# Reading a Helical Binder's Interface, One Swap at a Time

The target is a Roadblock/LAMTOR2 domain-containing protein from Nitrososphaerota, and the binder is a small three-helix protein. Structures and outcomes alike are computed here, not measured, so every verdict below is a prediction.

Target sequence: MIMDYDQICKNVLGIDPKVRFAGICDETGETKYGGMREGLTSLLSPQESQKSNLQAVGRWGLRKSLTSKTGRGIYAMTQYEKLTRITIPLDDDHLLVVTTEVDADHRNIINNTLKLIQQ

Starting binder sequence: MEKELTEDEKELKRELLKMLTKIHKALVDKLNKTDDPEQREILEETAKEVLKMIIKLSDGAGNLYKVVEFLFDI

A model of the two together, with the target as the first chain:
Amino acid sequence: MIMDYDQICKNVLGIDPKVRFAGICDETGETKYGGMREGLTSLLSPQESQKSNLQAVGRWGLRKSLTSKTGRGIYAMTQYEKLTRITIPLDDDHLLVVTTEVDADHRNIINNTLKLIQQ
Amino acid sequence: MEKELTEDEKELKRELLKMLTKIHKALVDKLNKTDDPEQREILEETAKEVLKMIIKLSDGAGNLYKVVEFLFDI
């Protein structure tokens, strides 16, 4: 079954009301699917968001060089004072970006997100 | 005073240049297809940032770490 990226983003937002953003960007950091939960305002401008996504894509590119030693990277999490950011590689050209409130149940959100990606 | 790069650092530089060049081409391709002024502005600024990193990598050993720091600047 071919994954529906728009549906994945909607389902990730549905995991927990503290998920603020669920989007999928391409290798340039441009968000192609999903986005911010309706009614919320991003902390980042569109330009800052694309730059931040590009940086994440770059970091995942660096992690790929370690696959033969560590196995495939599954997710990365960054905890900021004002939000939490989770990134999950989907394929060579797509990265799932999830942001949450700092006090979200991150373990549960990550586990359920990974289940959604497998289906 | 810049240190001479190790073999691992030379390989990292090469891989970063390859990745950033691919990303820059994708940004240019998108600019050729995009007429929306707001989207064009975002793409142009993004392409400028990527080009700066490519230039830094080409310009000497010390700049490798500046590009790595940019990628991990959280």

The site poses a mixed chemical problem. Target leucines L54 and L62 offer greasy patches, with G58 and G61 leaving little side chain nearby. Around them lie polar Q47, Q50 and Q55, basic K51 and R59, and a charged edge where D26, E27 and E30 sit close to K32. A binder must cover the greasy parts without leaving the charged ones badly matched.

The starting design, our first baseline, lays helix 1 along L54, L62 and the acidic edge, helix 2 against P46, Q47 and Q50, and the end of helix 3 near K51, Q55 and R59.

## F70W and F72Y

Two aromatic residues on helix 3 change: F to W at position 70 and F to Y at position 72. In the baseline, F70 packs against target K51 and Q55, and its backbone hydrogen-bonds to Q55. F72 packs against R59 and L62.

The pair is predicted to be tolerated, with no real change, so the baseline stays. W70 keeps Q55 but loses K51, while Y72 keeps R59 but loses L62. Binder V50 and L71 pick up L54 and L62, which may offset those losses.

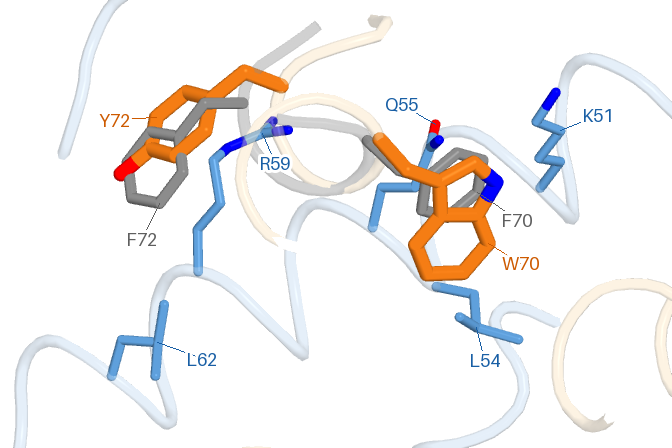
Close-up of F70W and F72Y, with the old side chains in gray, the new ones in orange and target residues K51, L54, Q55, R59 and L62 in blue. In every panel, a dashed line is a polar contact in that particular model; some don't hold up in repeat predictions, and the text doesn't count them.

## I42T

On helix 2, I becomes T at position 42. The isoleucine packs against target P46 and Q50.

This swap is predicted to be damaging, and the baseline is kept. The model no longer places T42 with confidence, so its contacts cannot be read. Threonine is smaller and more polar than isoleucine, which probably suits this packing position less well.

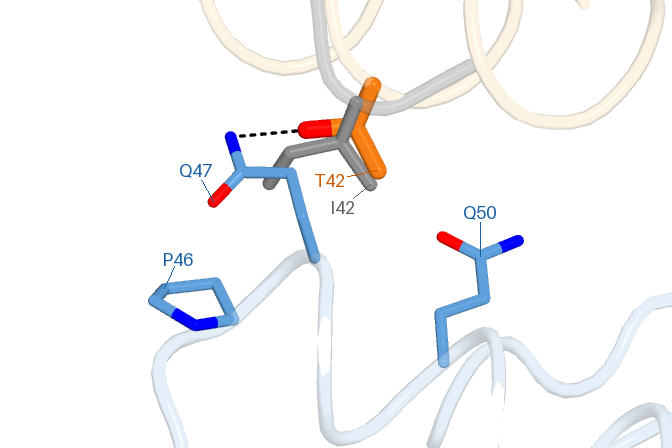
Close-up of I42T beside target residues P46, Q47 and Q50.

## L27M and L71M

Two leucines become methionine, at position 27 on helix 1 and position 71 on helix 3. L27 packs against target T28; the backbone of L71 hydrogen-bonds to R59.

Together they are predicted to be damaging, and neither is carried forward. Neither methionine has a reliable modelled position. Methionine is more flexible than leucine, which may matter, but the pair does not show which site is responsible.

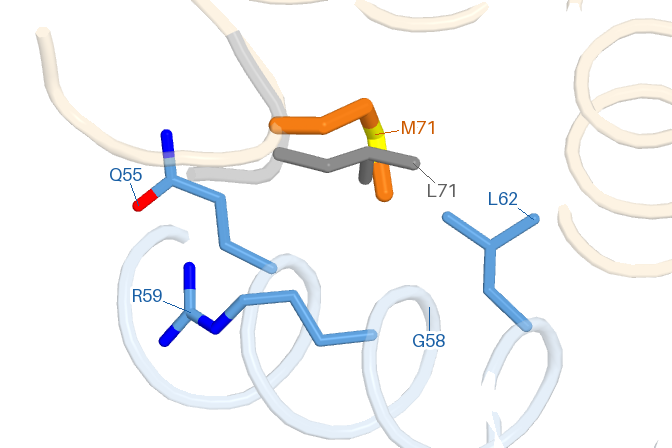
Close-up of L71M with target residues Q55, G58, R59 and L62.

## E49F

At position 49 on helix 2, E becomes F. The glutamate only grazes target K51.

The mutant is predicted to be damaging despite a larger contact: F49 packs against K51 and L54. Meanwhile, binder F70 loses its packing on K51 and Q55. The new ring may be competing for space that F70 was using, so a gain at one position is paid for at another. The baseline is unchanged.

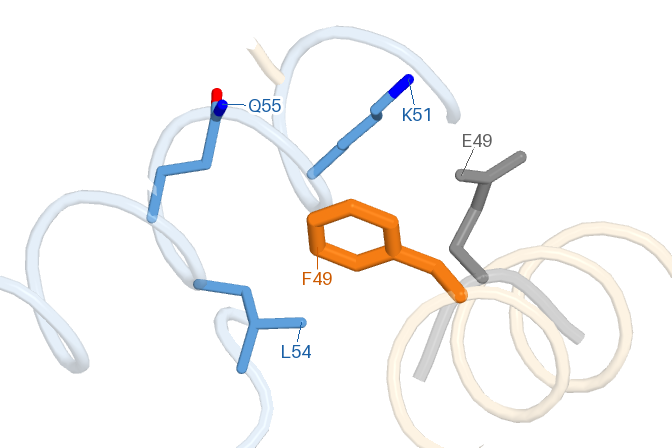
Close-up of E49F with target residues K51, L54 and Q55.

## E45G

Also on helix 2, E becomes G at position 45, where the glutamate packs against target Q47.

The prediction barely moves: this swap is tolerated, though not adopted. Glycine has no side chain to reach the target, and no lasting contact replaces the old one. The Q47 contact therefore seems to contribute little in this design.

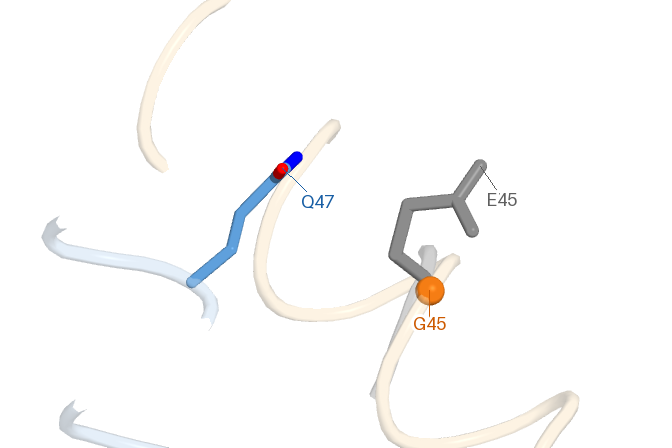
Close-up of E45G beside target residue Q47.

## A26L, F72Y and I74S

Three swaps arrive together: A to L at position 26 on helix 1, F to Y at position 72 on helix 3, and I to S at position 74 in the final loop. A26 packs against target E27, F72 against R59 and L62, and I74 has no stable target contact.

This mutant is predicted to be advantageous, and all three swaps enter the baseline. L26 now reaches T28 as well as E27. Y72 keeps R59 but gives up L62. S74 hydrogen-bonds to S52 and Q55, while its backbone bonds to R59 and Y80. Elsewhere, K22 forms a salt bridge with E27, and V50 packs on L54. A small polar residue plausibly suits the polar surroundings of position 74, but the trio does not divide the credit.

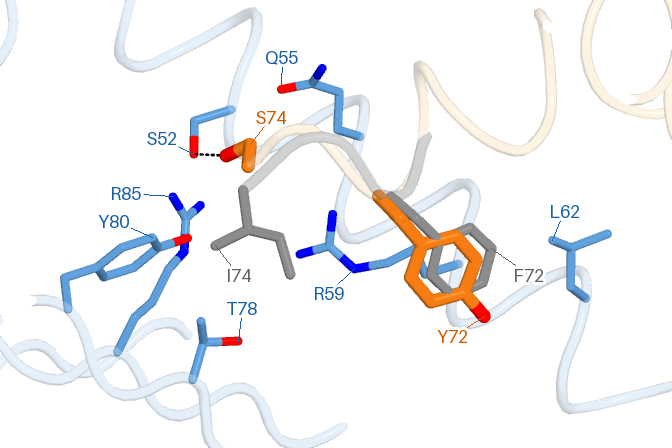
Close-up of I74S and F72Y with target residues S52, Q55, R59, L62, T78, Y80 and R85.

## E49K and S74A

E becomes K at position 49, and S becomes A at position 74. E49 lightly touches target K51; S74 holds the hydrogen bonds just described.

The pair is predicted to be severely damaging, so the baseline keeps E49 and S74. Neither new residue is placed reliably. One swap puts a positive charge near K51 and the other removes a hydroxyl; either could hurt, and the pair cannot separate them.

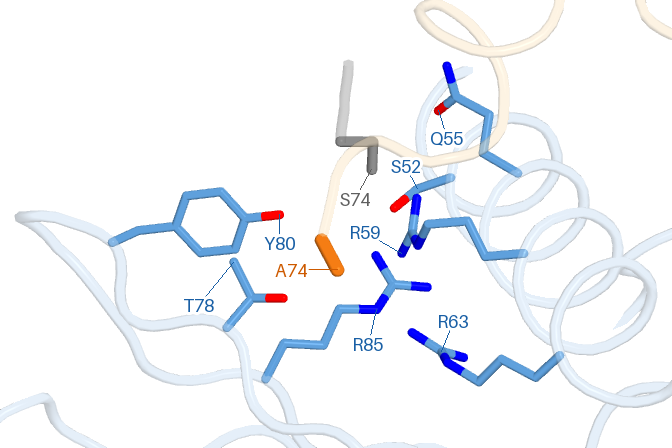
Close-up of S74A, laid onto the earlier design's pose, with target residues S52, Q55, R59, R63, T78, Y80 and R85.

## L27S and S74P

L becomes S at position 27, and S becomes P at position 74. L27 packs on target T28, while S74 bonds to S52, Q55, R59 and Y80.

A severely damaging effect is predicted, and both swaps are dropped. S27 makes only a slight contact with T28, and P74 holds no stable one. L26 and I42 also lose their packing on E27 and P46. Proline lacks both serine's hydroxyl and a backbone N–H, a likely handicap here, though the smaller, polar S27 may share the blame.

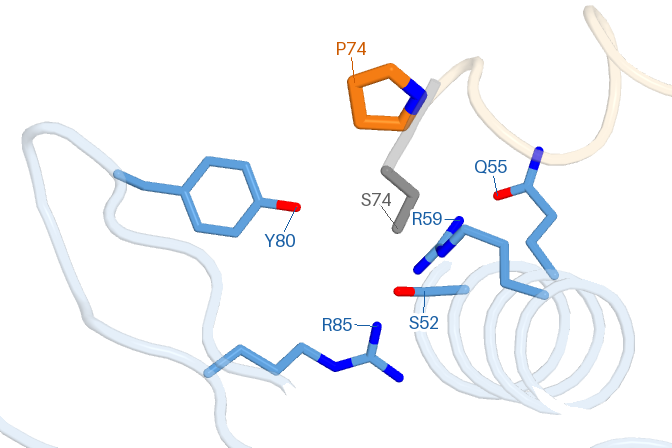
Close-up of S74P with target residues S52, Q55, R59, Y80 and R85.

## M19I

On helix 1, M becomes I at position 19. The methionine packs against target G58.

This mutant is predicted to be tolerated, about level with the baseline, which stays as it is. I19 shifts its packing to G61 and L62, and E49 now packs on and forms a salt bridge with K51. Both side chains are nonpolar, which probably explains why either is acceptable.

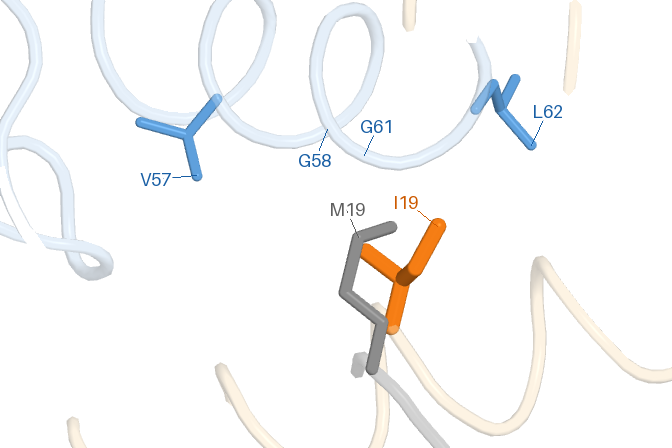
Close-up of M19I with target residues V57, G58, G61 and L62.

## L16Q and K22M

Helix 1 takes two swaps: L to Q at position 16 and K to M at position 22. L16 packs on target L62, and K22 forms a salt bridge with E27.

Together they are predicted to be severely damaging, and the baseline holds. Neither replacement has a dependable pose. The pair puts a polar side chain opposite a leucine and removes a charge opposite a glutamate. Both are plausible losses, but their shares are unknown.

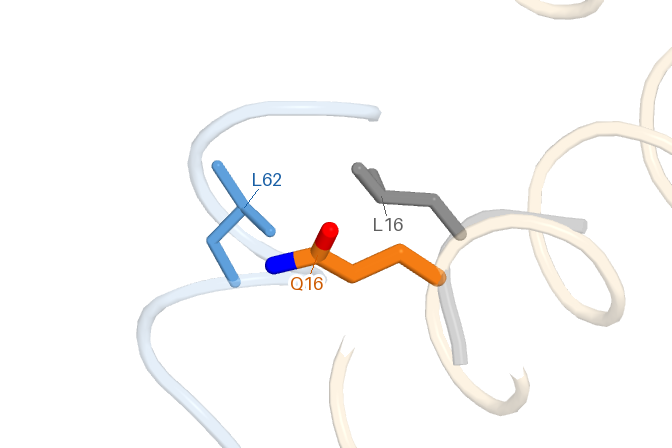
Close-up of L16Q, laid onto the earlier design's pose, beside target residue L62.

## Q39R

Q becomes R at position 39 on helix 2. The glutamine has no stable contact with the target.

The swap is predicted to be advantageous, and R39 joins the baseline. It forms a salt bridge with target E30, although it also sits near the like-charged K32. Since this is the only change, the gain belongs to it; the attraction to E30 probably outweighs the repulsion from K32.

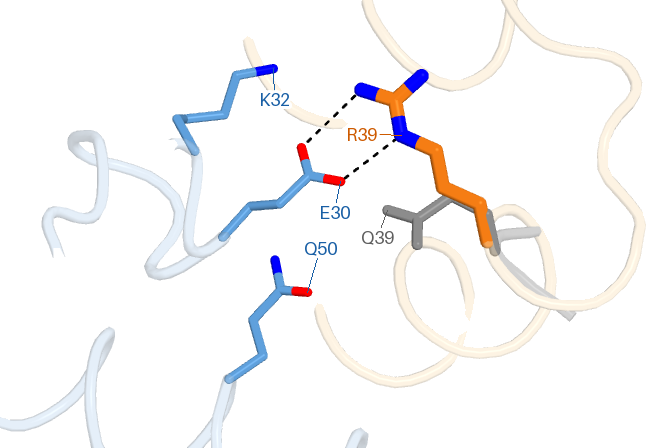
Close-up of Q39R with target residues E30, K32 and Q50.

## D73F

In the loop after helix 3, D becomes F at position 73. The aspartate makes only a faint contact with target Q55.

This is predicted to be damaging, and D73 remains. F73 makes the same faint contact, so the contacts do not explain the loss. They show only that a large aromatic side chain finds no new partner here.

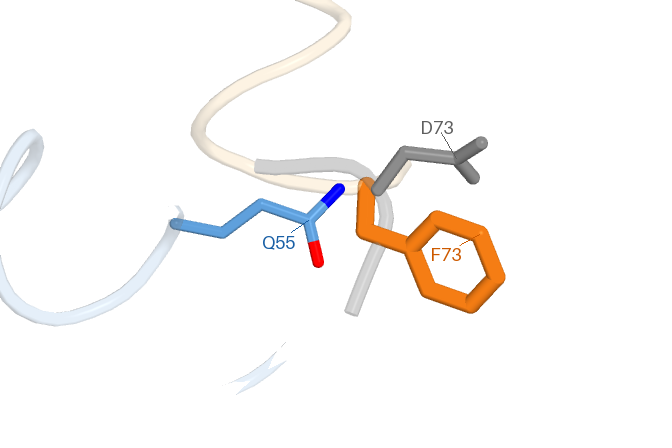
Close-up of D73F beside target residue Q55.

## I42E

Position 42 changes again, this time from I to E. In the current baseline, the isoleucine packs on target P46, Q47 and Q50.

The mutant is predicted to be severely damaging and is not kept. E42 retains only Q47, and T46 loses Q50. New contacts appear elsewhere: L12 with L62, K22 with D93 and R39 with Q50. They evidently do not compensate. A charged side chain is probably a poor substitute for a greasy one at this spot.

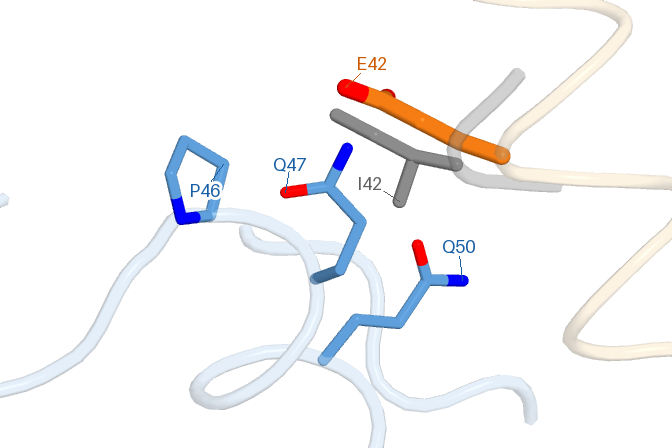
Close-up of I42E with target residues P46, Q47 and Q50.

## K30Q and D73N

K becomes Q at position 30 on helix 1, and D becomes N at position 73. K30 forms salt bridges with target D26 and E30, and bonds to and packs on T28, despite nearby K32. D73 barely meets Q55.

The prediction is damaging, so both original residues stay. Q30 keeps only a hydrogen bond to D26, N73 behaves much like D73, and L26 loses T28. Losing the positive charge beside two acids is a likely cause, though D73N cannot be excluded.

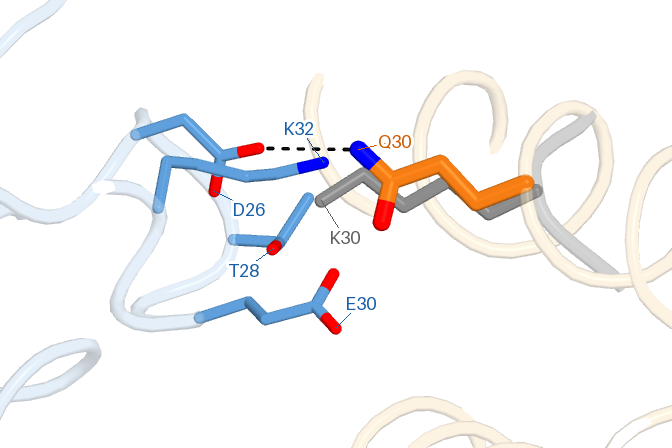
Close-up of K30Q with target residues D26, T28, E30 and K32.

## E49F, F70S and L71M

Three swaps combine: E to F at position 49, F to S at position 70 and L to M at position 71. E49 grazes target K51, F70 packs on K51 and Q55, and L71 packs on G58 with a backbone bond to R59.

The set is predicted to be damaging and is left behind. F49 packs on K51 and Q55, but S70 retains only its backbone bond to Q55. M71 keeps both of L71's contacts. Serine's small side chain probably cannot replace the aromatic packing, though the combination assigns no single cause.

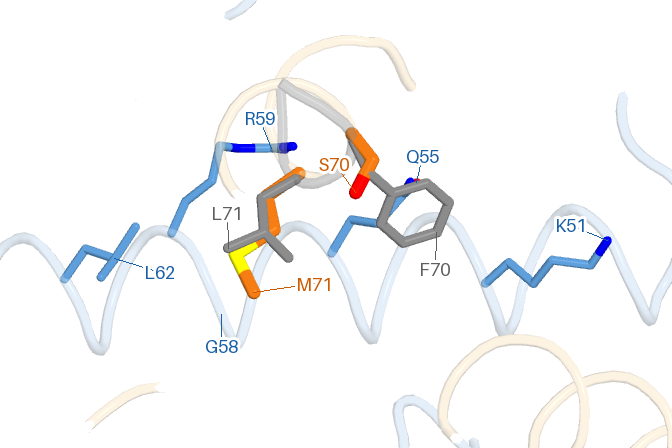
Close-up of L71M and F70S with target residues K51, Q55, G58, R59 and L62.

## R39T and I42M

On helix 2, R becomes T at position 39 and I becomes M at position 42. R39 pairs with target E30 near K32; I42 packs on P46, Q47 and Q50.

This pair is predicted to be severely damaging, and the baseline keeps R39 and I42. M42 preserves all three contacts, whereas T39 has no stable one. T46 also loses Q50, while I23 gains T28. The lost charge pairing is a plausible contributor, but M42 is not cleared by its contacts alone.

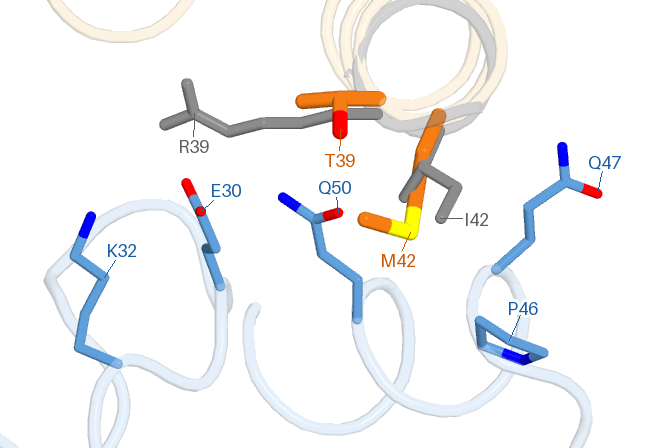
Close-up of I42M and R39T with target residues E30, K32, P46, Q47 and Q50.

## I23N and F70A

I becomes N at position 23 on helix 1, and F becomes A at position 70. I23 packs on target L54; F70 packs on K51 and Q55 and makes a backbone bond to Q55.

Severe damage is predicted, and neither swap survives. N23 still packs on L54, but A70 keeps only the backbone bond. L71 loses G58, while Y72 gains L62. Polar N23 against a leucine and the missing ring at position 70 are both likely liabilities.

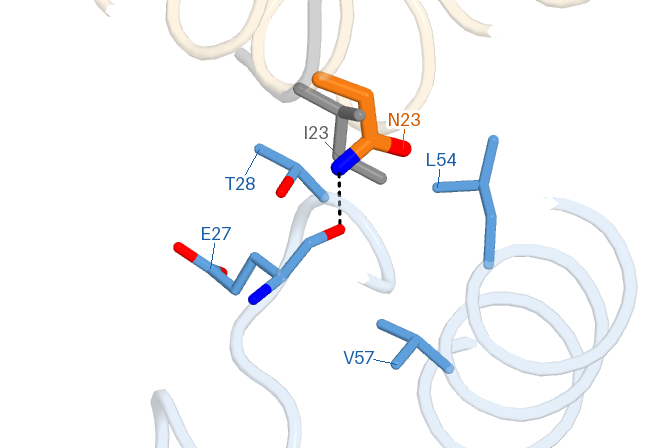
Close-up of I23N with target residues E27, T28, L54 and V57.

## E49D and F70W

E becomes D at position 49, and F becomes W at position 70. E49 lightly touches target K51, and F70 packs on K51 and Q55 with a backbone bond to Q55.

The pair is predicted to be advantageous and enters the baseline. D49 keeps the light touch on K51. W70 keeps all of F70's contacts and adds L54, consistent with its larger aromatic surface. Still, the two swaps come together, so the gain cannot be pinned on tryptophan alone.

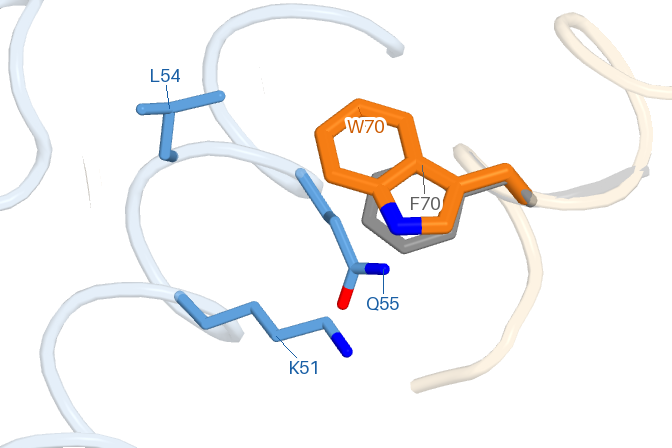
Close-up of F70W with target residues K51, L54 and Q55.

## M19I and T46A

M becomes I at position 19, and T becomes A at position 46 on helix 2. M19 packs on target G58, and T46 on Q50.

The result is predicted to be tolerated, with no clear change, so the baseline stands. I19 again packs on G61 and L62; A46 only brushes L54. I23 and L26 lose L54 and T28, but L12 gains L62 and L71 gains Q55 and R59. These exchanges may roughly balance.

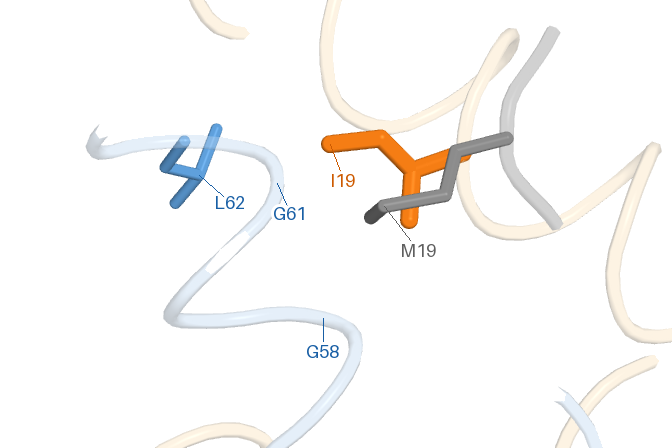
Close-up of M19I with target residues G58, G61 and L62.

## The best design and what this target wants

The best design is the E49D and F70W mutant, which also carries A26L, Q39R, F72Y and I74S. Its predicted advantage over the starting design is large.

Final binder sequence: MEKELTEDEKELKRELLKMLTKIHKLLVDKLNKTDDPERREILEETAKDVLKMIIKLSDGAGNLYKVVEWLYDS

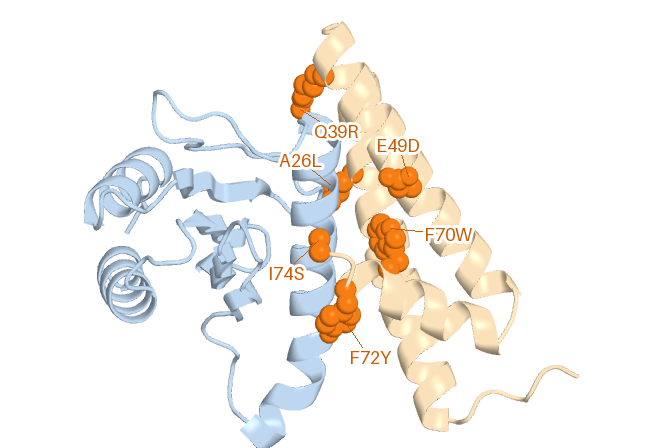
The whole final complex, with the target in pale blue, the binder in pale orange and the side chains that differ from the start as orange spheres.

The predictions favor a greasy core. Position 42 wants isoleucine: threonine and glutamate each hurt on their own, while methionine is tested only alongside the loss of R39. Leucine at 16 and isoleucine at 23 face target leucines, and polar replacements there appear only in damaging pairs. Position 19 is more forgiving, accepting methionine or isoleucine.

Around that core, charge should match. Arginine at 39 has the clearest support, facing E30. Lysines at 22 and 30 also face acids, though their losses are tested only in pairs.

Position 70 appears to want a broad aromatic side chain; serine and alanine occur only in damaging combinations. Position 49 is better left small and acidic than filled with phenylalanine. Serine at 74 suits its polar surroundings, and both mutants that replace it fare very badly, though each carries a second swap.

Avoid a bulky aromatic at 73, and do not count contacts as gains by themselves: F49 adds packing and still loses. Positions 45 and 46 look like the places to experiment, since losing their side-chain contacts is predicted to cost little.